# Reshaping a nanobody against a cyclophilin-like domain

The target is a bacterial cyclophilin-like domain, and the binder is a nanobody. Every structure and binding change here is a model's prediction, not an experimental observation.

Target: MKLTIGETVLTAALADNSSAKALEAKLKDGPITIQMEDYARMEKVGNLPFRLPTNDQSITTQAGDLILYLGRSFVIYYAPNSWRFTKLGHIEGVTAQELKKILGRGDVTVTLSQD

Starting nanobody: QVQLQESGGGLVQAGGSLRLSCAASGRTSSIKAMGWFRQAPGKEREFVTAIFLIYGDTNYADSVKGRFTISRDNAKNTAYLQMNSLKPEDTAVYYCAGASRRPSSDSEYYDYWGQGTQVTVSS

A model of the two together, with the target as the first chain:
Amino acid sequence: MKLTIGETVLTAALADNSSAKALEAKLKDGPITIQMEDYARMEKVGNLPFRLPTNDQSITTQAGDLILYLGRSFVIYYAPNSWRFTKLGHIEGVTAQELKKILGRGDVTVTLSQD
Amino acid sequence: QVQLQESGGGLVQAGGSLRLSCAASGRTSSIKAMGWFRQAPGKEREFVTAIFLIYGDTNYADSVKGRFTISRDNAKNTAYLQMNSLKPEDTAVYYCAGASRRPSSDSEYYDYWGQGTQVTVSS
Repeated sequence: MKLTIGETVLTAALADNSSAKALEAKLKDGPITIQMEDYARMEKVGNLPFRLPTNDQSITTQAGDLILYLGRSFVIYYAPNSWRFTKLGHIEGVTAQELKKILGRGDVTVTLSQD
Repeated sequence: QVQLQESGGGLVQAGGSLRLSCAASGRTSSIKAMGWFRQAPGKEREFVTAIFLIYGDTNYADSVKGRFTISRDNAKNTAYLQMNSLKPEDTAVYYCAGASRRPSSDSEYYDYWGQGTQVTVSS
């Protein structure tokens, strides 16, 4: 899966679960653009235009983790946080510092697409 | 503007129980999550538990799992912390916290804070 943020294109590896497979299936219908807000200087959060099945587990996030919360919230973590989450995937090839810079301060628009 | 007021702290013997309350007032519609943090003398403030008010989603610090229970009464804008099987290590000032969005184990997520209530567990 690709994430487009401004002029930057990042690649994420999808998790091996029904939630990530359902997201991948939705991306076959075209790109998904999400208006995301900054929360607590740790994450960007926005809503998917649909609900996905959940696979919640106790997770401590890492920078680059893609999270589904309560079946509809799409979350990009750039800091650690511990809660019950569904992991959708992980952004490859960036450090926490690089990811934070790419995401920027405040709100961000992210487009999800097929590889 | 939101105010949080803790109550129910006090002195209790080890093995005993206490129930803390946190009443929210003001623009309470802006509060979506409530939680409890604690700070012992000379230590960092640590997460105890929190709840997403509308959905009831909760989490607990490992040190309190099975002994503490968070609950809420949304009609009263109040969160509760039932503390059972108390240990001397639970001695701390307990702070209520409120967030405008989903809860977290990290204090940076919380916009509103109470003044704290002392809990002292003697052996």

The site includes the target's strand residues Tyr39, Glu43, Tyr69, Ser82 and Trp83, and loop residues such as Ala40 and Asn81. Numbering runs sequentially along each chain, without an antibody scheme. All mutations are in the nanobody, and each mutant is compared with the baseline, the best design so far.

## CDR2 and the CDR3 tip

Problem: The binder's Ala50 grazes the target's Trp83, Tyr55 rests on Leu70, and Asp57 hydrogen-bonds to Tyr69 and Trp83. What do A50L, Y55I and D57Y do together?

Solution: The mutant scores below the baseline and has no reliable pose. Losing Asp57's hydrogen bonds may matter, but no single mutation can be blamed.

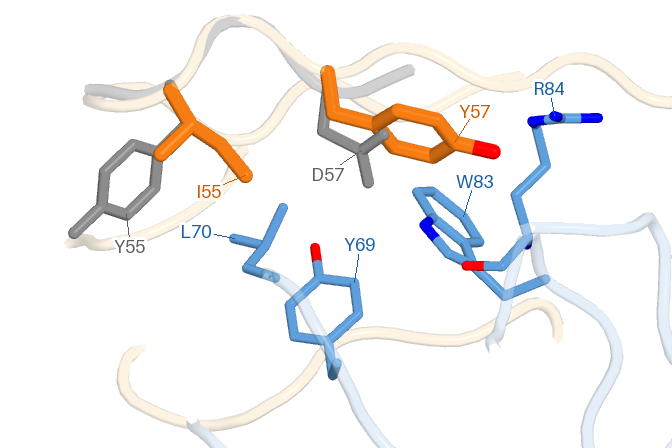
D57Y and Y55I, overlaid on the earlier pose near the target's Tyr69, Leu70 and Trp83, with old side chains gray, new ones orange and target residues blue. These views use one predicted model apiece and draw its polar contacts as dashes; some don't hold up in repeat predictions, and the text doesn't count them.

Problem: Asn59 touches the target's Trp83, Arg102 contacts Tyr39 and Tyr69 and forms a salt bridge with Glu43, and Ser105 bonds to Ser82's backbone. How do N59Y, R102Y and S105T fare?

Solution: Predicted affinity decreases. The model cannot place this mutant confidently, so the cause stays unclear.

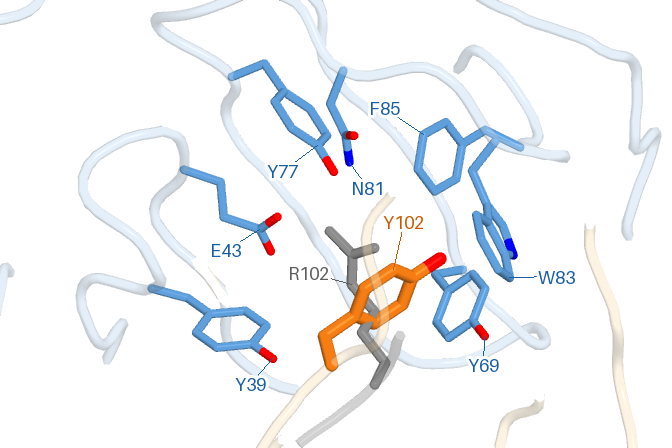
R102Y, overlaid on the earlier pose near the target's Tyr39, Glu43 and Tyr69.

Problem: Ala50 and Asn59 border the target's Trp83, and Tyr55 meets Leu70. What about A50I, Y55W and N59W?

Solution: The combination is computed to be unfavorable, again without a trustworthy pose. Every side chain grows, so crowding is plausible.

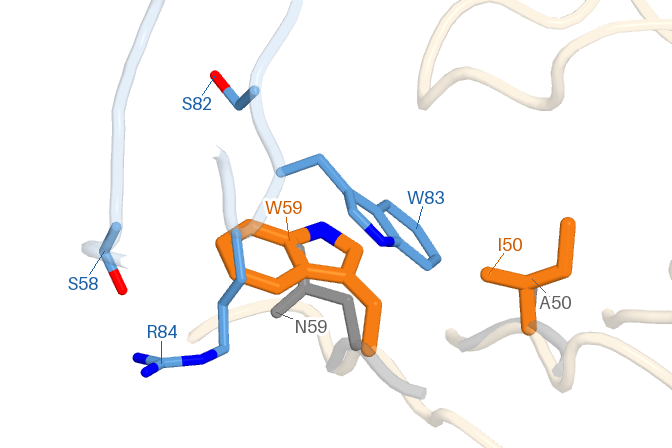
N59W and A50I, overlaid on the earlier pose near the target's Trp83 and Arg84.

## Around the target's Tyr39 and Trp83

Problem: Arg101 lies against the target's Tyr39 and forms a salt bridge with Glu37. What happens with R101E?

Solution: Predicted affinity increases, and R101E joins the baseline. Glu101 touches Ala40 and makes a backbone hydrogen bond to Tyr39, while Arg102 loses its own. The Glu37 salt bridge appears dispensable.

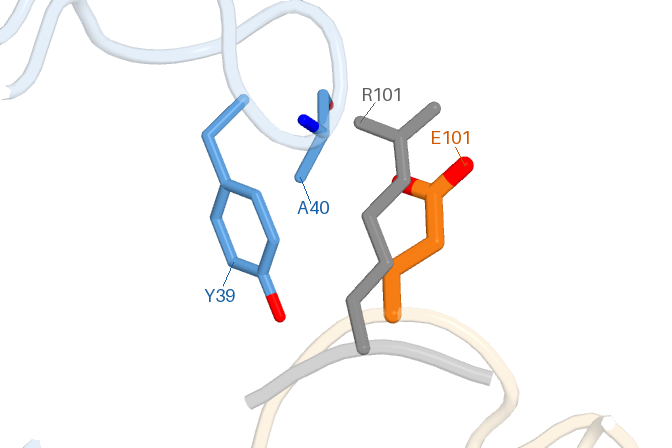
R101E by the target's Tyr39 and Ala40, with the old binder overlaid on the new pose.

Problem: Glu101 meets the target's Tyr39 and Ala40, while Ser105 pairs backbone to backbone with Ser82. How do E101G and S105E compare?

Solution: The pair scores above the baseline and is kept. Both backbone bonds survive, Glu105 settles against Ser82 and Trp83, and framework Phe47 reaches Trp83. Better coverage of that ring may help, though the mutations' effects cannot be separated.

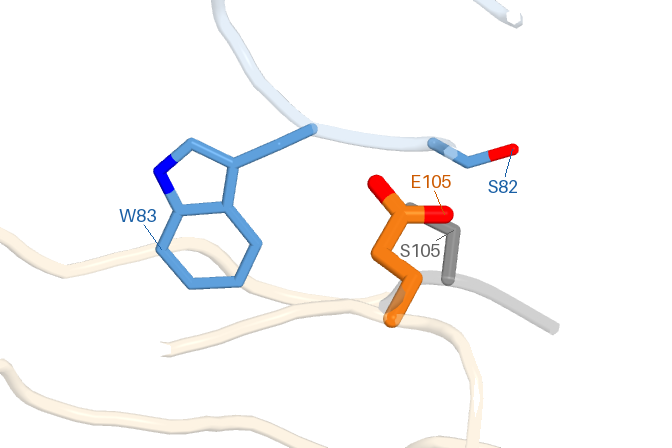
S105E beside the target's Ser82 and Trp83.

Problem: Asp57 hydrogen-bonds to the target's Tyr69 and Trp83 and touches Leu70. Does the extra carbon of D57E matter?

Solution: The mutant scores below the baseline. Glu57 keeps those bonds, but Arg102 loses its backbone bond to Tyr39, so the longer side chain may shift the fit.

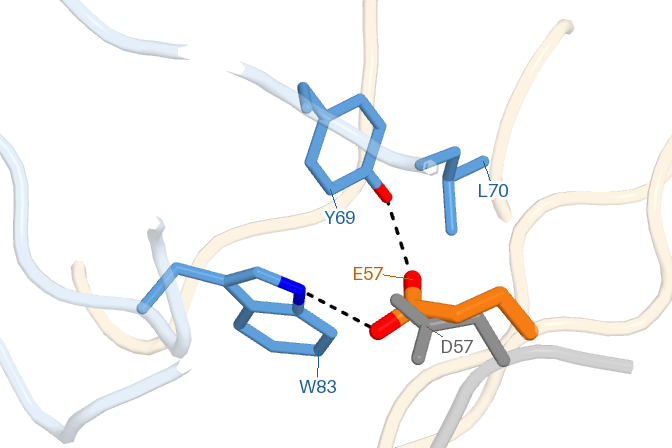
D57E among the target's Tyr69, Leu70 and Trp83.

## The edge along the target's Asn81 and Ser82

Problem: Asp106 hydrogen-bonds to the backbone of the target's Ser82. What does D106L do?

Solution: It is computed to be favorable and carries forward. Leu106 gives up the bond and leans on Asn81, perhaps sparing the cost of stripping water from a charge.

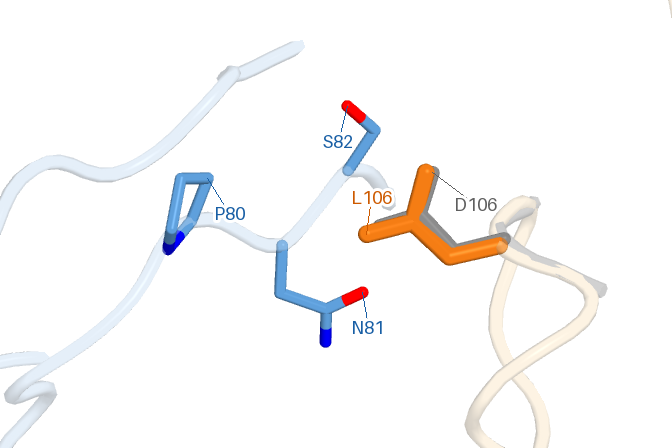
D106L near the target's Pro80, Asn81 and Ser82.

Problem: Glu105 pairs with the target's Ser82 backbone and lies against Trp83. How does E105W fare?

Solution: Predicted affinity decreases sharply. Trp105 keeps the same partners, while Asp57 loses its packing against Tyr69. These contacts hardly explain so large a drop.

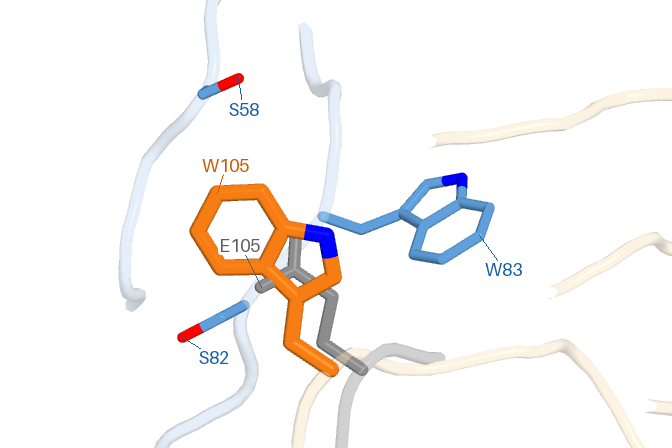
E105W by the target's Ser82 and Trp83.

Problem: What about E105V, a smaller side chain at that same contact with Ser82 and Trp83?

Solution: This mutant scores far below the baseline. The local contacts persist, although Phe52 leaves the target's Leu70. Both hydrophobic replacements lose, suggesting that glutamate's charge or flexibility matters.

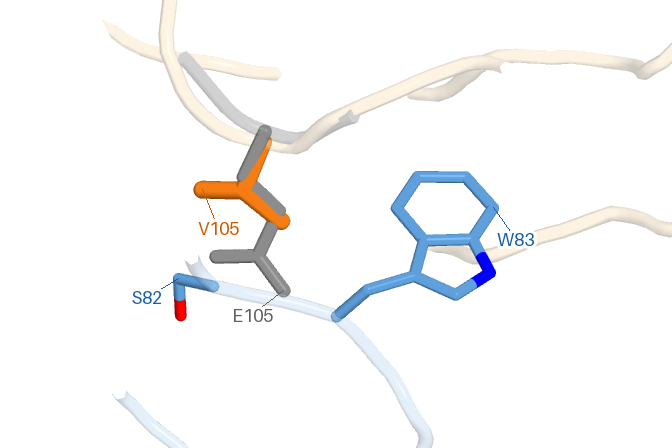
E105V by the target's Ser82 and Trp83.

## The CDR3 tip and the target's Glu43

Problem: Arg102 forms a salt bridge with the target's Glu43, bonds to Tyr39 and Tyr77, and touches Tyr69 and Phe85. What does R102Y do alone?

Solution: It is computed to be strongly unfavorable. Tyr102 meets Tyr39, Val45 and Tyr69 but loses the polar contacts, and Gly101 and Tyr109 let go of Tyr39. The rigid ring may fit poorly.

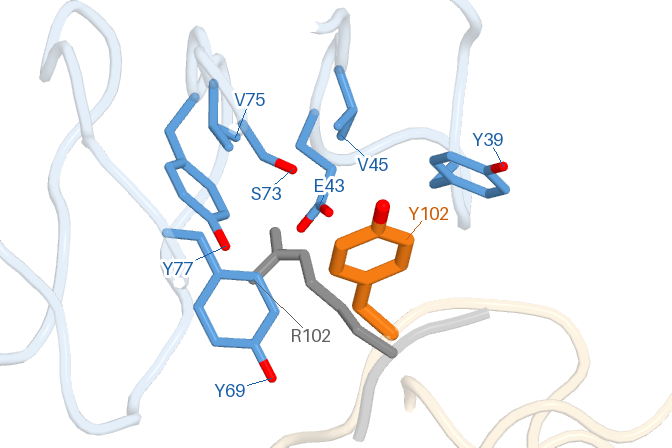
R102Y among the target's Tyr39, Glu43, Val45 and Tyr69.

Problem: Pro103 sits against the target's Trp83. What follows from P103R?

Solution: Predicted affinity decreases steeply. Arg103 gains a salt bridge with Glu43 and reaches Tyr69 and Phe85, but Phe47 leaves Trp83 and Phe52 leaves Leu70. Proline's rigidity probably helps shape the loop.

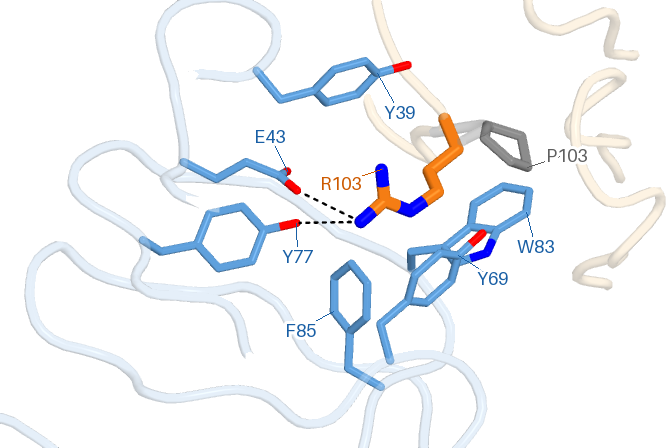
P103R near the target's Glu43, Tyr69, Trp83 and Phe85.

Problem: Arg102 still pairs with the target's Glu43 amid aromatic rings. How does R102D compare?

Solution: It scores far below the baseline. Asp102 loses the packing and places a negative charge near Glu43, likely causing repulsion.

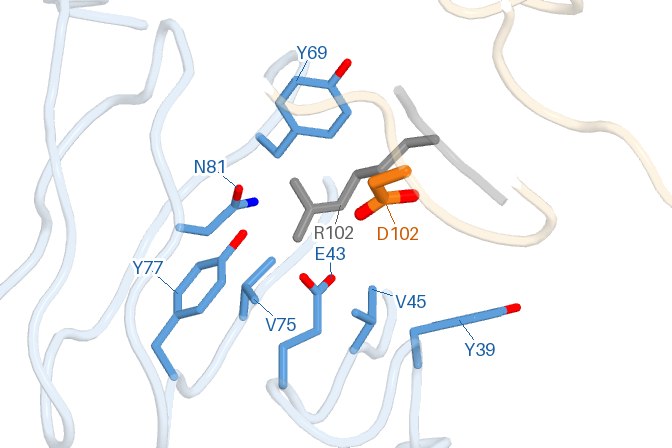
R102D near the target's Tyr39, Glu43 and Tyr69.

## The flanks of the interface

Problem: Tyr109 touches the target's Tyr39, Ala40, Met42 and Asn81. What does Y109W bring?

Solution: Predicted affinity increases, so Y109W enters the baseline. Trp109 lies against Met42 and Ala79 and hydrogen-bonds to Pro80's backbone. Indole seems well suited here, offering both a broad nonpolar face and a hydrogen-bond donor.

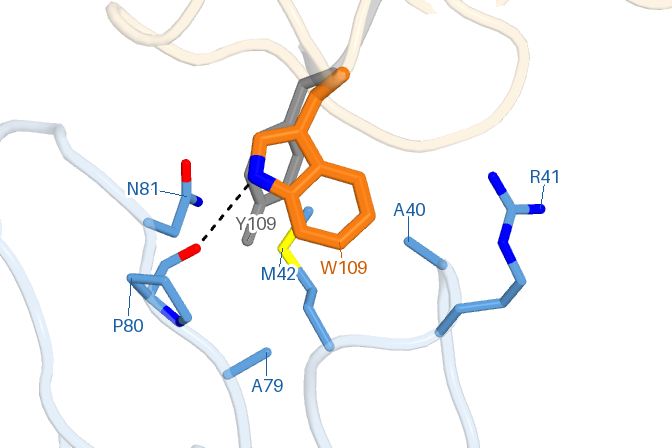
Y109W near the target's Met42, Ala79 and Pro80, with the old binder overlaid on the new pose.

Problem: Asn59 rests against the target's Trp83 and Arg84. How does the similarly sized leucine of N59L do?

Solution: The mutation is computed to be highly unfavorable. Leu59 keeps both neighbors, but Asp57's packing against Tyr69 and Gly101's bond to Tyr39 disappear. The position may need polarity, though the contacts do not establish that.

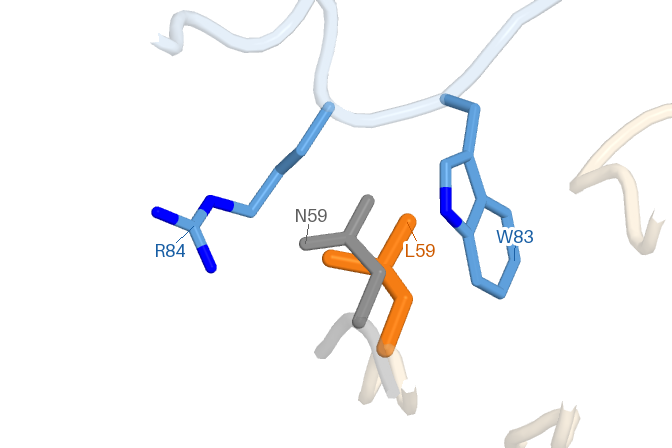
N59L beside the target's Trp83 and Arg84.

## The target's Tyr39 and its neighbors

Problem: Ala99 and Ser107 make no steady target contact, while Arg102 pairs with Glu43 and touches Tyr39, Met42, Tyr69 and Phe85. What do A99L, R102L and S107E do together?

Solution: The mutant scores above the baseline and replaces it. Leu102 nestles among Tyr39, Val45, Tyr69 and Val75, with a backbone bond to Glu43. Leu99 only brushes Ala40 and Met42, and Glu107 has no steady partner.

Elsewhere, the binder's Ser100 pairs with Ala40's backbone and Lys32 reaches Tyr39. Leucine may suit this hydrophobic patch better than tyrosine or aspartate, but it is never tested alone.

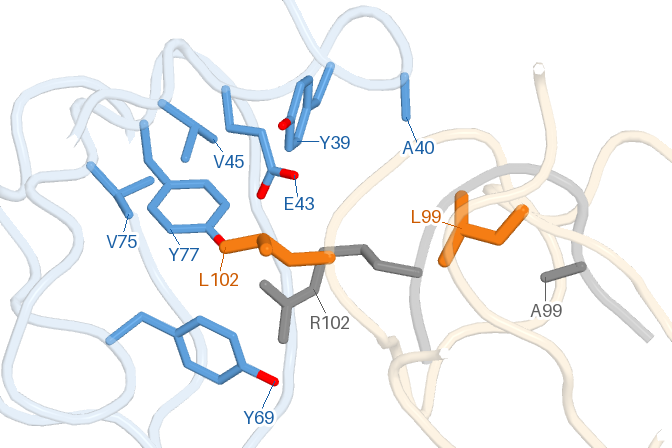
R102L and A99L near the target's Tyr39, Ala40, Val45, Tyr69 and Val75.

Problem: Lys32 in CDR1 lies against the target's Tyr39. What does K32L change?

Solution: Predicted affinity is essentially unchanged, and the baseline keeps lysine. Leu32 touches the same ring, suggesting that either side chain's hydrocarbon will do.

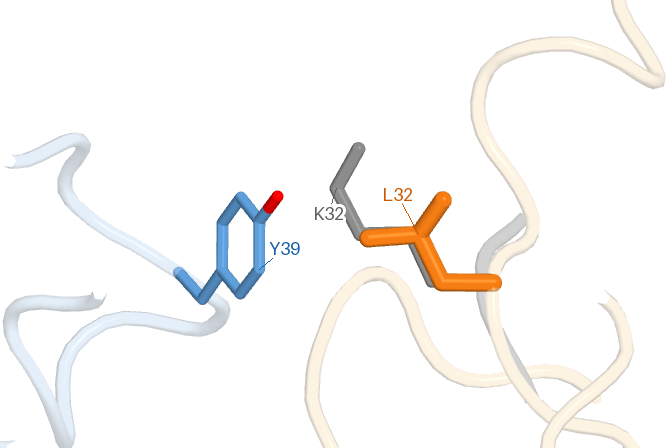
K32L beside the target's Tyr39.

## What this target wants

The best design carries A99L, R101G, R102L, S105E, D106L, S107E and Y109W. It scores far above the start, with a confidently predicted interface.

Final nanobody: QVQLQESGGGLVQAGGSLRLSCAASGRTSSIKAMGWFRQAPGKEREFVTAIFLIYGDTNYADSVKGRFTISRDNAKNTAYLQMNSLKPEDTAVYYCAGLSGLPSELEEWYDYWGQGTQVTVSS

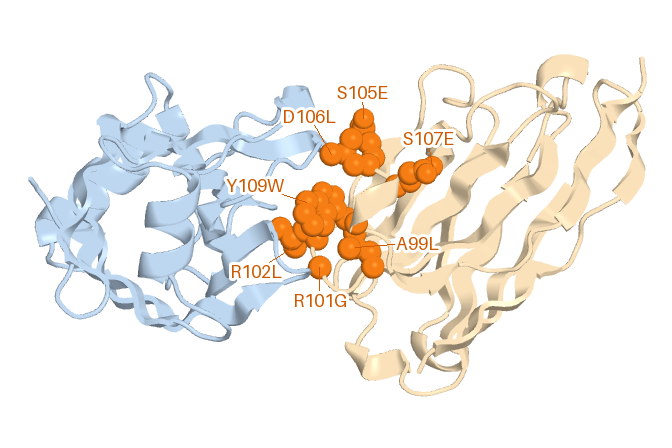
The final complex, with the target pale blue, the binder pale orange and side chains that differ from the start as orange spheres.

The predictions favor a binder that surrounds the target's Trp83 with Phe47, Asn59, Pro103 and Glu105, while the short Asp57 hydrogen-bonds to Trp83 and Tyr69. In CDR3, they favor leucine at 106 against Asn81, tryptophan at 109 against Met42 and Ala79, and backbone pairing with Ala40 and Ser82. The best design also places an aliphatic side chain at 102, in the patch around Val45 and Val75, and does without salt bridges to Glu37 or Glu43.

The predictions argue against aspartate or tyrosine at 102, arginine in place of Pro103, tryptophan or valine at 105, leucine at 59, a longer acid at 57, and several bulky CDR2 mutations at once.